# Redesigning a minibinder for a Halobellus HPr protein

The target is an HPr family phosphocarrier protein from Halobellus.

Target sequence: MQPEQVASLPSNGGTTDPGGRRFTIASAELASEMATAEGSVVVHHETGLHARPASKFVQTASQFESEIQIRKDGEEANAKSSIAVISLGVGPGEEIQITAEGDDSEAAIERLVELVESDFELDS

Starting binder sequence: SFKEFVLAMLSSDEPEGYLREFRRILLEYDREMRKFIRDDLRKLFEENEGLKRENFEEAMRVIESLL

Predicted structure:
């Protein structure tokens, strides 16, 4: 279910100045930019994102090198921070957005969305 | 929120009730999550002003007793 995500191309190209152009730098700067991915999923588990579901989520997120954020209703938390994830207060039936930035960002989003969709029944 | 609870616990002049509730909350999580909470508790203490070291040490003893 994850869409292929590509970071926005910088229009500047990273050359010399705003008015100048260099024909090779846009490609190099794109290659050096972090990969990003995102997904949205509804938490159906009866405890929401608390107790064992929260534990599995944080543990799974921590296996990835990407920086991972989880968001609910405009509040954002580091997905690798147990206190922050618990503090979001995600209840049953609530939707969360997960974003990841890093070389393994697509794998991280795929795994985390899959974990939530399985009602946290996947073994990791 | 849980973060607000933790900060209240760490700043309270009478932390005993907070520490009992903290223990109860920790028991809802598995051992790996308690390790994550321990590490985050340390960071939270380091990043915030006005917290009591003795409360932090007591909260750490609670977590460590459950590892």
């Amino acid at each position: 279910m994850q869409p292929e995500q590509v970071a926005s191309l910088p229009s500047n190209g990273g050359t010399t100045d705003p008015g100048g152009r260099r024909f090779t730098i846009a490609s190099a700067e794109l290659a050096s930019e972090m990969a990003t991915a995102e997904g949205s999923v509804v938490v159906h588990h009866e405890t929401g994102l608390h107790a064992r579901p929260a534990s599995k989520f944080v543990q799974t997120a921590s296996q990835f090198e990407s920086e991972i954020q989880i968001r609910k209703d405009g509040e954002e938390a580091n997905a690798k921070s147990s206190i922050a994830v618990i503090s979001l207060g995600v209840g049953p039936g609530e939707e969360i957005q997960i974003t990841a930035e890093g070389d393994d960002s697509e794998a991280a989003i795929e795994r985390l969305v899959e974990l939530v969709e399985s009602d946290f029944e996947l073994d990791s | 929120s849980f973060k607000e609870f933790v900060l209240a616990m760490l700043s309270s002049d009478e932390p005993e009730g907070y520490l009992r509730e903290f223990r109860r909350i920790l028991l809802e999580y598995d051992r790996e999550m308690r390790k994550f909470i321990r590490d985050d508790l340390r960071k939270l203490f380091e990043e915030n002003e006005g917290l009591k070291r003795e409360n932090f040490e007591e909260a750490m003893r609670v977590i460590e007793s459950l590892l």

Every structure and binding outcome here is a computed prediction, with no experimental measurement behind it.

## Trial 1: D30V/E32G

The binder's loop residue D30 grazes the target's S55, and E32, in helix 3, grazes the target's Q59. The variant is predicted to associate far less readily than the parent sequence (the best design so far), which stays in place. No reliable pose emerges. Glycine may loosen the helix, and valine removes a polar group from the interface edge.

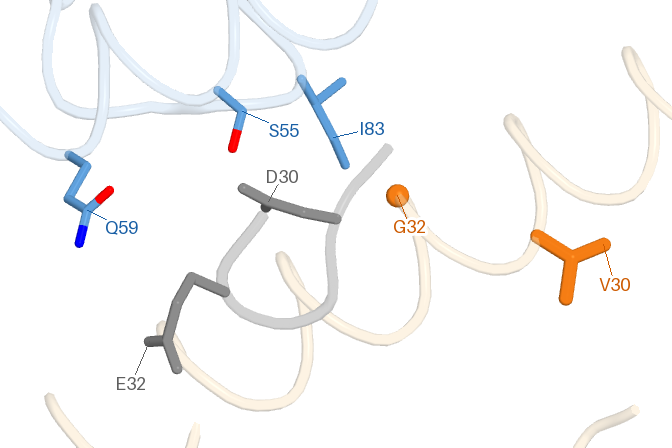
D30V/E32G laid onto the parent's pose near target S55, Q59 and I83, with old side chains gray, new ones orange and target residues blue. The close-ups each come from a single predicted structure, whose polar contacts are dashed; some don't hold up in repeat predictions, and the text doesn't count them.

## Trial 2: F2Y/E28D

F2, in the binder's helix 1, rests against the target's I83 and I86, while E28, in helix 2, only brushes the target's A51. This variant is predicted to bind less avidly than the parent, and is dropped. Its placement is uncertain. Tyrosine's hydroxyl may sit poorly beside two isoleucines, though aspartate could also weaken helix 2.

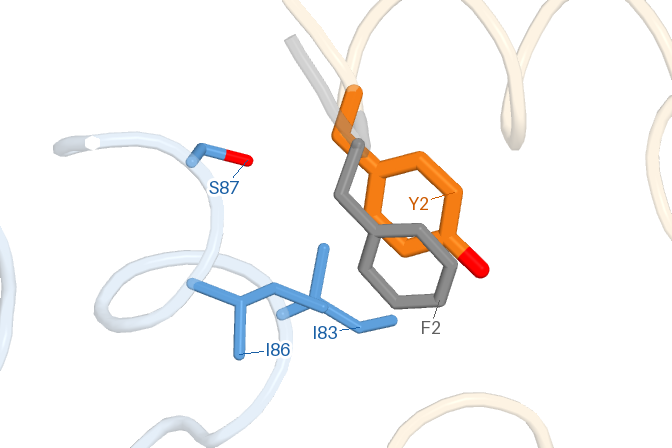
F2Y beside target I83, I86 and S87.

## Trial 3: F2Y/L41K

The same F2 replacement comes with one at L41, a helix 3 residue that just reaches the target's I83. With F2Y/L41K, the binder is expected to bind much less tightly. No dependable pose is found. The loss exceeds that of trial 2, suggesting that lysine is costly here, perhaps because leucine supports the binder's own fold.

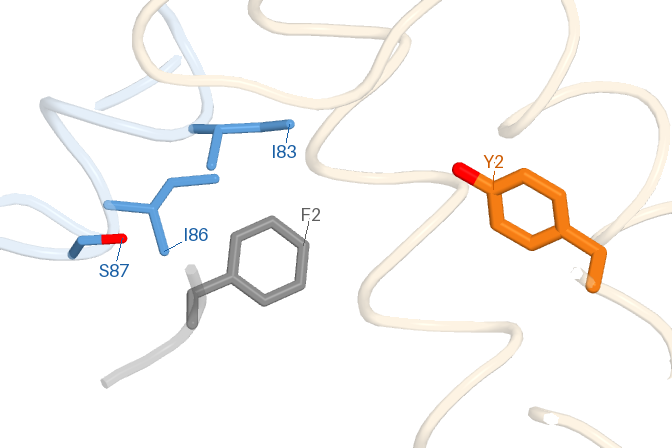
F2Y laid onto the parent's pose, with target I83, I86 and S87.

## Trial 4: E32I/F36M

Both positions lie in the binder's helix 3. E32 skims the target's Q59, while F36 lies against target V58, Q59 and S62 and has a backbone hydrogen bond with S82. Predicted binding rises, and E32I/F36M becomes the parent sequence.

I32 now packs against Q59. M36 gives up S62 but keeps the other contacts. Isoleucine offers a nonpolar surface to glutamine's carbon chain, and flexible methionine may settle more easily than a ring, but either could account for the gain.

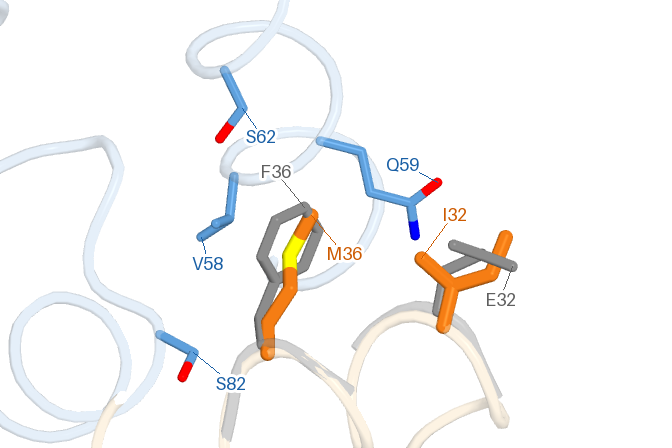
E32I/F36M with target V58, Q59, S62 and S82.

## Trial 5: F2Y/M36S

In the current parent, F2 touches the target's I83, I86 and S87, and M36 covers its V58 and Q59. What this pair does is sharply reduce predicted binding. Y2 keeps both isoleucines but loses S87. The binder's S36 adds a hydrogen bond to target S82 while abandoning V58 and Q59, and that bond probably cannot make up for the lost packing.

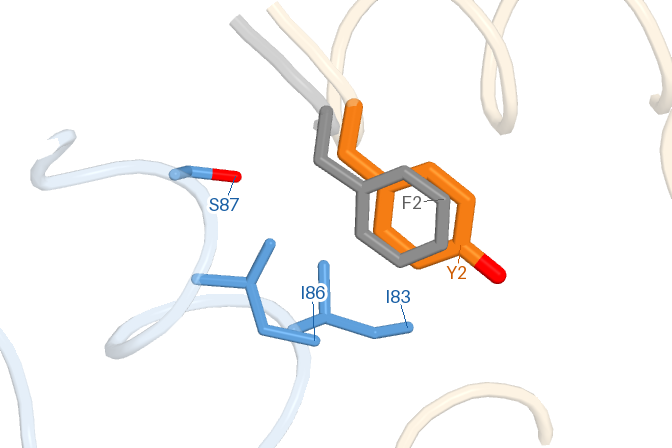
F2Y next to target I83, I86 and S87.

## Trial 6: S1M/M36R

The binder's first residue, S1, leans on the target's S87, and M36 on its V58 and Q59. The variant is modelled as associating much less readily than the parent, with no trustworthy pose. Arginine would bring a charge close to the nonpolar V58, a plausible penalty, although M1 may contribute.

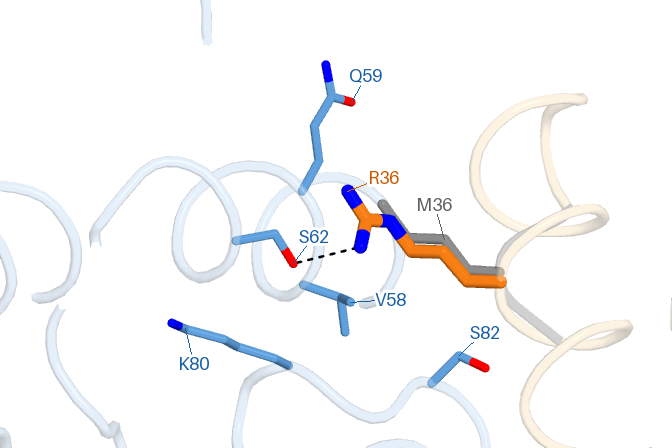
M36R among target V58, Q59, S62, K80 and S82.

## Trial 7: K3M/L41F

The binder's K3, in helix 1, has a backbone hydrogen bond with the target's S87, and L41 lightly touches target I83. K3M/L41F is predicted to bind less avidly, so the parent stands. M3 keeps the bond and adds packing against I83, while F41 remains marginal. These contacts do not explain the decline.

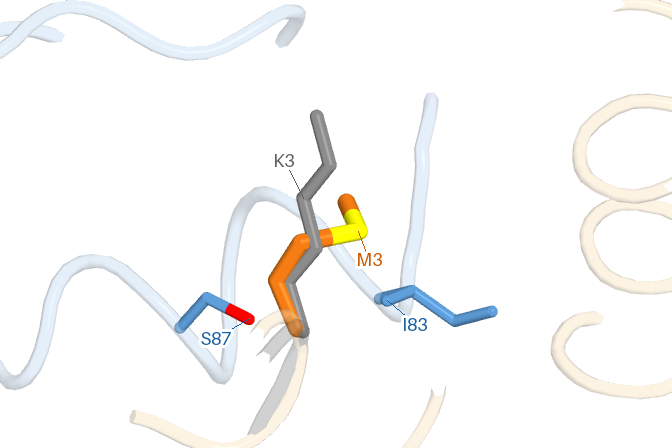
K3M with target I83 and S87.

## Trial 8: Y29T/M36Y

Y29, in the binder's loop before helix 3, sits against the target's A51 and I86, while M36 meets its V58 and Q59. With these replacements, the binder is expected to bind far less tightly. The pose is unresolved. Threonine is probably too short to span both of Y29's partners, and tyrosine at 36 adds a rigid ring with a polar tip.

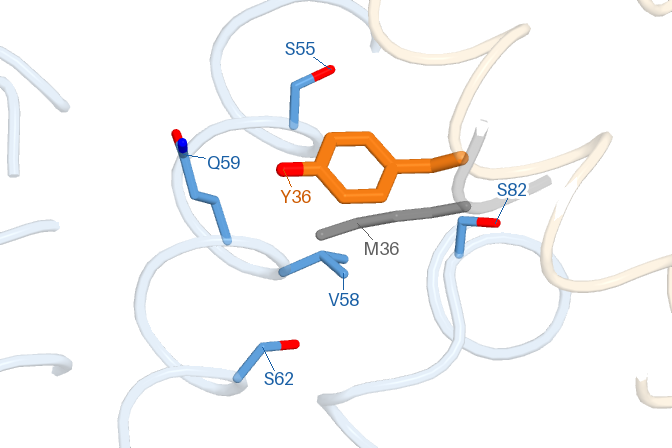
M36Y near target S55, V58, Q59, S62 and S82.

## Trial 9: F2D/I32V

The binder's F2 covers target I83, I86 and S87, and I32 rests on target Q59. Predicted binding drops steeply, and no convincing pose remains. Placing aspartate's charge against two isoleucines seems the larger problem, since valine trims just one carbon from position 32, but the two effects are not separated.

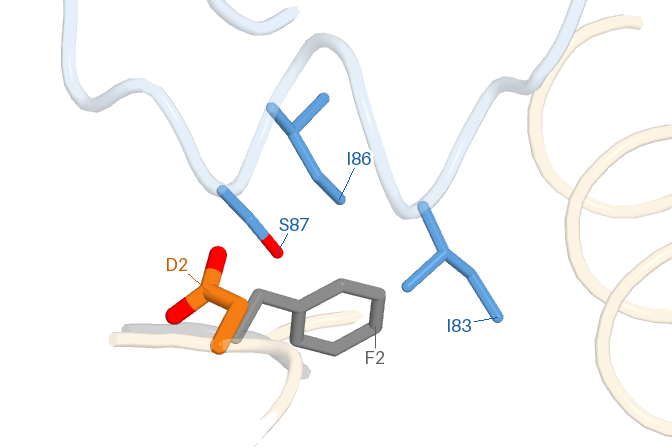
F2D facing target I83, I86 and S87.

## Trial 10: M36K/D40P

M36 packs against the target's V58 and Q59. A helical turn later, the binder's D40 hydrogen bonds to the target's S81 and S82 side chains and to the backbone of S82 and I83. The effect is a large cut in predicted binding, with no reliable pose. Proline cannot reproduce those bonds and may distort helix 3, while lysine brings charge toward V58.

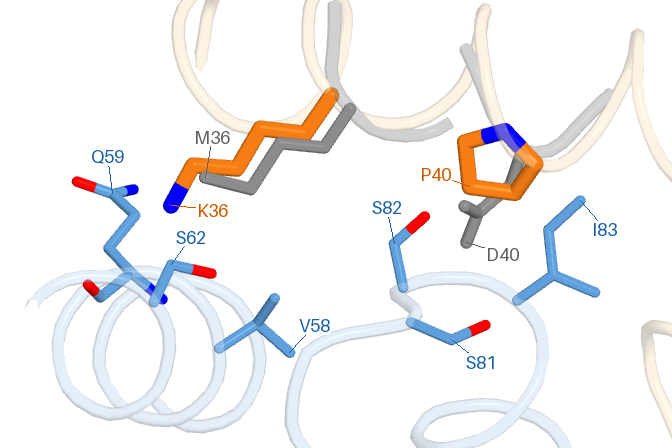
M36K/D40P laid onto the parent's pose, with target V58, Q59, S62, S81, S82 and I83.

## Trial 11: D30N/L41N

The binder's D30 brushes target S55 and Q59, and L41 brushes target I83. This variant is predicted to associate far less readily than the parent, and cannot be placed with confidence. Such faint contacts hardly explain the loss. All three replacements of L41 appear in losing variants, so leucine may have a structural role.

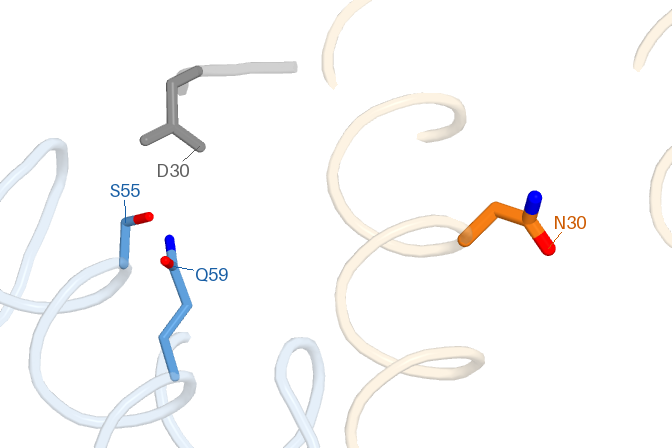
D30N laid onto the parent's pose near target S55 and Q59.

## Trial 12: F2H/E28A

F2 lies across the target's I83, I86 and S87, while the binder's E28 scarcely reaches target A51. F2H/E28A is computed to bind much less avidly than the parent. Its pose is in doubt. Histidine keeps a ring, but a smaller and more polar one that probably suits the isoleucines poorly. A28's share is unknown.

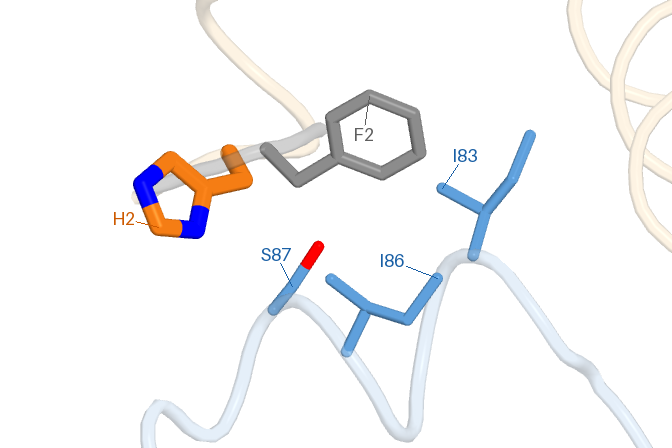
F2H laid onto the parent's pose beside target I83, I86 and S87.

## Trial 13: K3R/V6L

In the binder's helix 1, K3 has its backbone hydrogen bond with the target's S87, and V6 makes no lasting target contact. With K3R/V6L, the binder is expected to bind much more tightly, and this becomes the parent sequence.

R3 keeps the bond, and the longer L6 reaches target I83. Elsewhere, the binder's D30 gains a hydrogen bond to target Q59, while I37 loses its packing with target I83 and D40 lets go of target S81. Extra nonpolar cover for I83 is an appealing explanation, though neither replacement is tested alone.

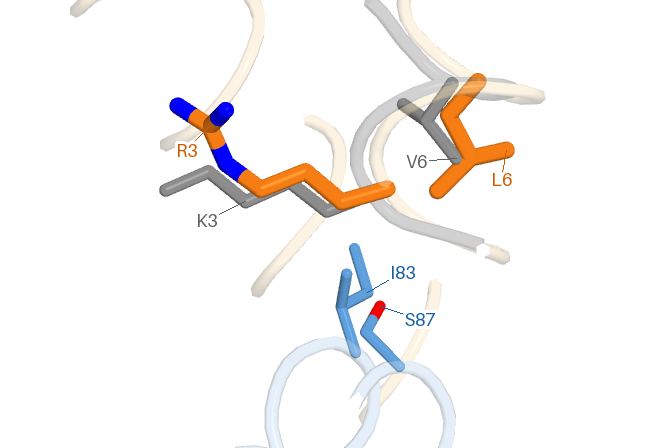
K3R/V6L with target I83 and S87.

## Trial 14: F2N/I37Y

F2 contacts the target's I83, I86 and S87, and the binder's I37, in helix 3, has a backbone hydrogen bond with target S82. Predicted binding falls a long way, leaving no dependable pose. Asparagine takes away the nonpolar ring at position 2, and tyrosine may crowd the helix where it approaches S82.

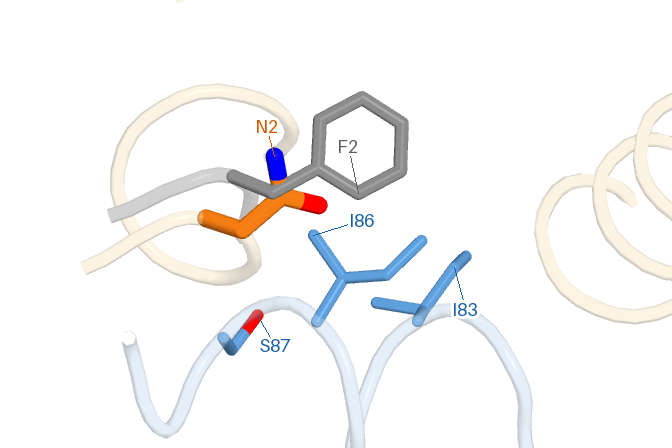
F2N near target I83, I86 and S87.

## Trial 15: F2L/M36F

F2 again starts against target I83, I86 and S87, while M36, on target V58 and Q59, returns to its original phenylalanine. Together they greatly reduce predicted binding.

L2 keeps the isoleucines but loses S87. F36 regains target S62, and the binder's D40 recovers hydrogen bonds to target S81 and the I83 backbone, so added contacts do not ensure a better outcome. Leucine may fill phenylalanine's space poorly, or the reversion may undo a benefit of methionine.

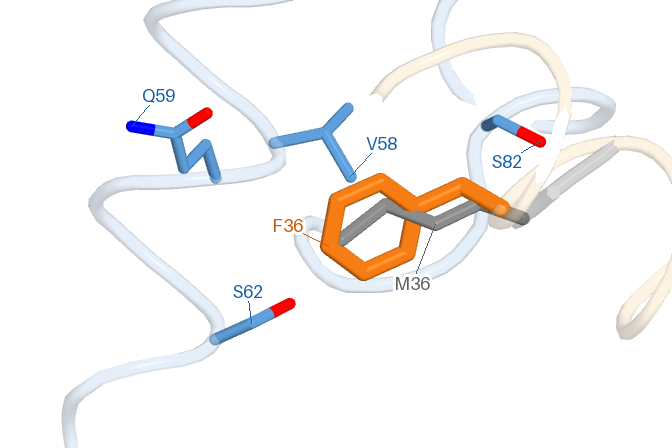
M36F with target V58, Q59, S62 and S82.

## Trial 16: R3T/D30S

The binder's R3 has a backbone hydrogen bond with target S87, and D30 hydrogen bonds to target Q59. The variant is predicted to associate much less readily than the parent.

T3 adds a second bond to S87, and S30 bonds to target S55 instead of Q59. The binder's Y29 gains a bond to target H50 and I37 meets target I86, while S1 leaves S87. Losing the Q59 bond may matter, but the contacts give no clear explanation.

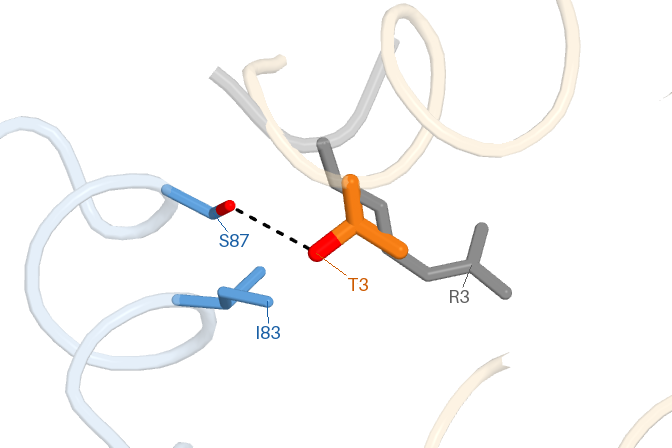
R3T beside target I83 and S87.

## Trial 17: Y29N/I37W

In this parent, Y29 hydrogen bonds to the backbone of the target's A51 and packs against target A51 and I86. The binder's I37 has its backbone bond with target S82. Y29N/I37W is predicted to bind far less avidly, and yields no credible pose. Asparagine lacks tyrosine's reach and broad face, while tryptophan may be too bulky at 37.

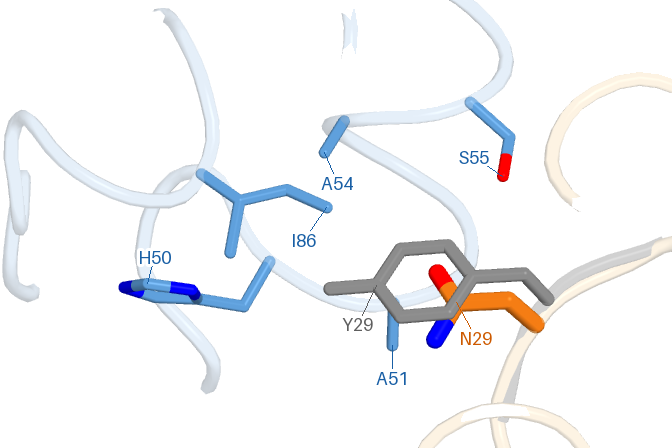
Y29N laid onto the parent's pose among target H50, A51, A54, S55 and I86.

## Trial 18: Y29L/I32L

Y29 bridges the target's A51 and I86, and the binder's I32 lies against target Q59. With both changed to leucine, the binder is expected to bind much less tightly.

L32 still meets Q59, but L29 keeps only its packing with A51, losing the hydrogen bond and I86. The binder's D30 switches from target Q59 to S55, and M33 loses target V58. This suggests that tyrosine helps position the neighboring residues.

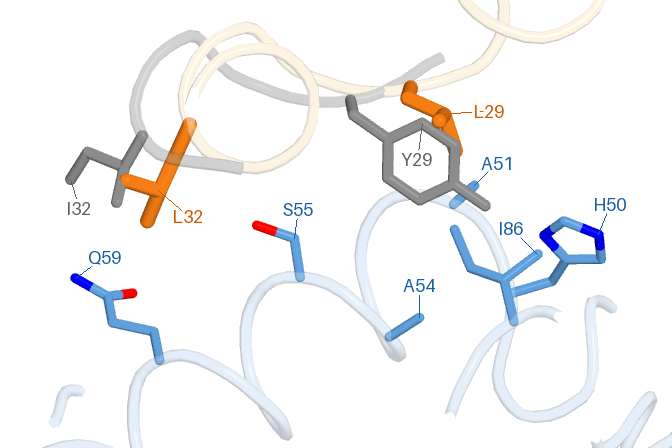
Y29L/I32L with target H50, A51, A54, S55, Q59 and I86.

## Trial 19: S1N/Y29I

The binder's S1 touches target S87, while Y29 holds target A51 and I86. Predicted binding drops heavily, and the pose is uncertain. Isoleucine offers neither a ring nor a hydroxyl, which fits the other losses involving position 29, although N1 could share responsibility.

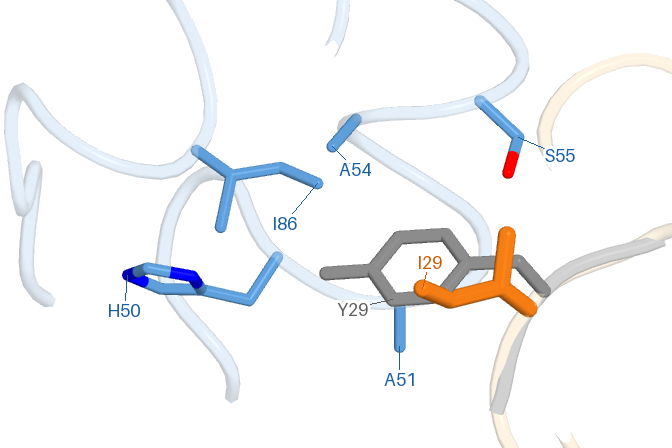
Y29I laid onto the parent's pose near target H50, A51, A54, S55 and I86.

## What this target wants from a binder

The best design comes from trial 13 and carries K3R/V6L/E32I/F36M. It is predicted to bind far better than the starting design, with a confidently modelled interface.

Final binder sequence: SFREFLLAMLSSDEPEGYLREFRRILLEYDRIMRKMIRDDLRKLFEENEGLKRENFEEAMRVIESLL

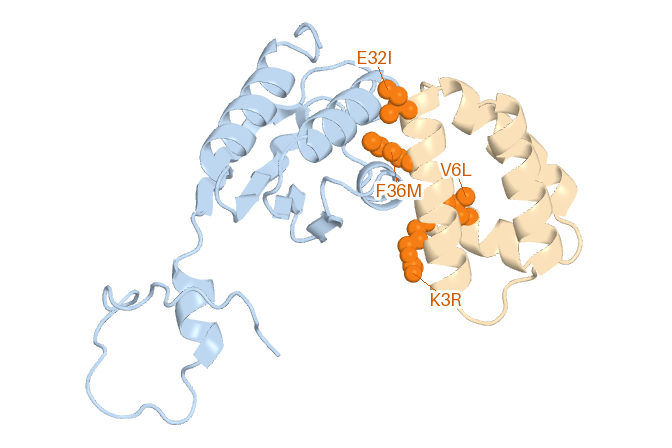
The whole final complex, with the target pale blue, the binder pale orange and side chains that differ from the start as orange spheres.

The predictions favor nonpolar cover for the target's I83 and I86, supplied by the binder's F2, L6, Y29 and M33. Every variant replacing F2 or Y29 fares worse, though each carries a second replacement. Phenylalanine's nonpolar ring appears to suit position 2, and tyrosine at 29 combines packing with a hydrogen bond to the target's A51 backbone.

Along helix 3, they favor nonpolar side chains, with I32 against target Q59 and M36 against target V58 and Q59. M33, never varied, spans target A54, S55, V58, S82 and I86. Polar anchors complete the interface: the binder's D30 bonds to target Q59, D40 to target S82, and R3 through a backbone bond to target S87.

The predictions argue against polar or charged replacements at binder positions 2 and 36, smaller side chains at 29, large rings at 37, glycine or proline in helix 3, and replacing L41. Since all the replacements come in pairs, these are tendencies and do not settle the effect of any single residue.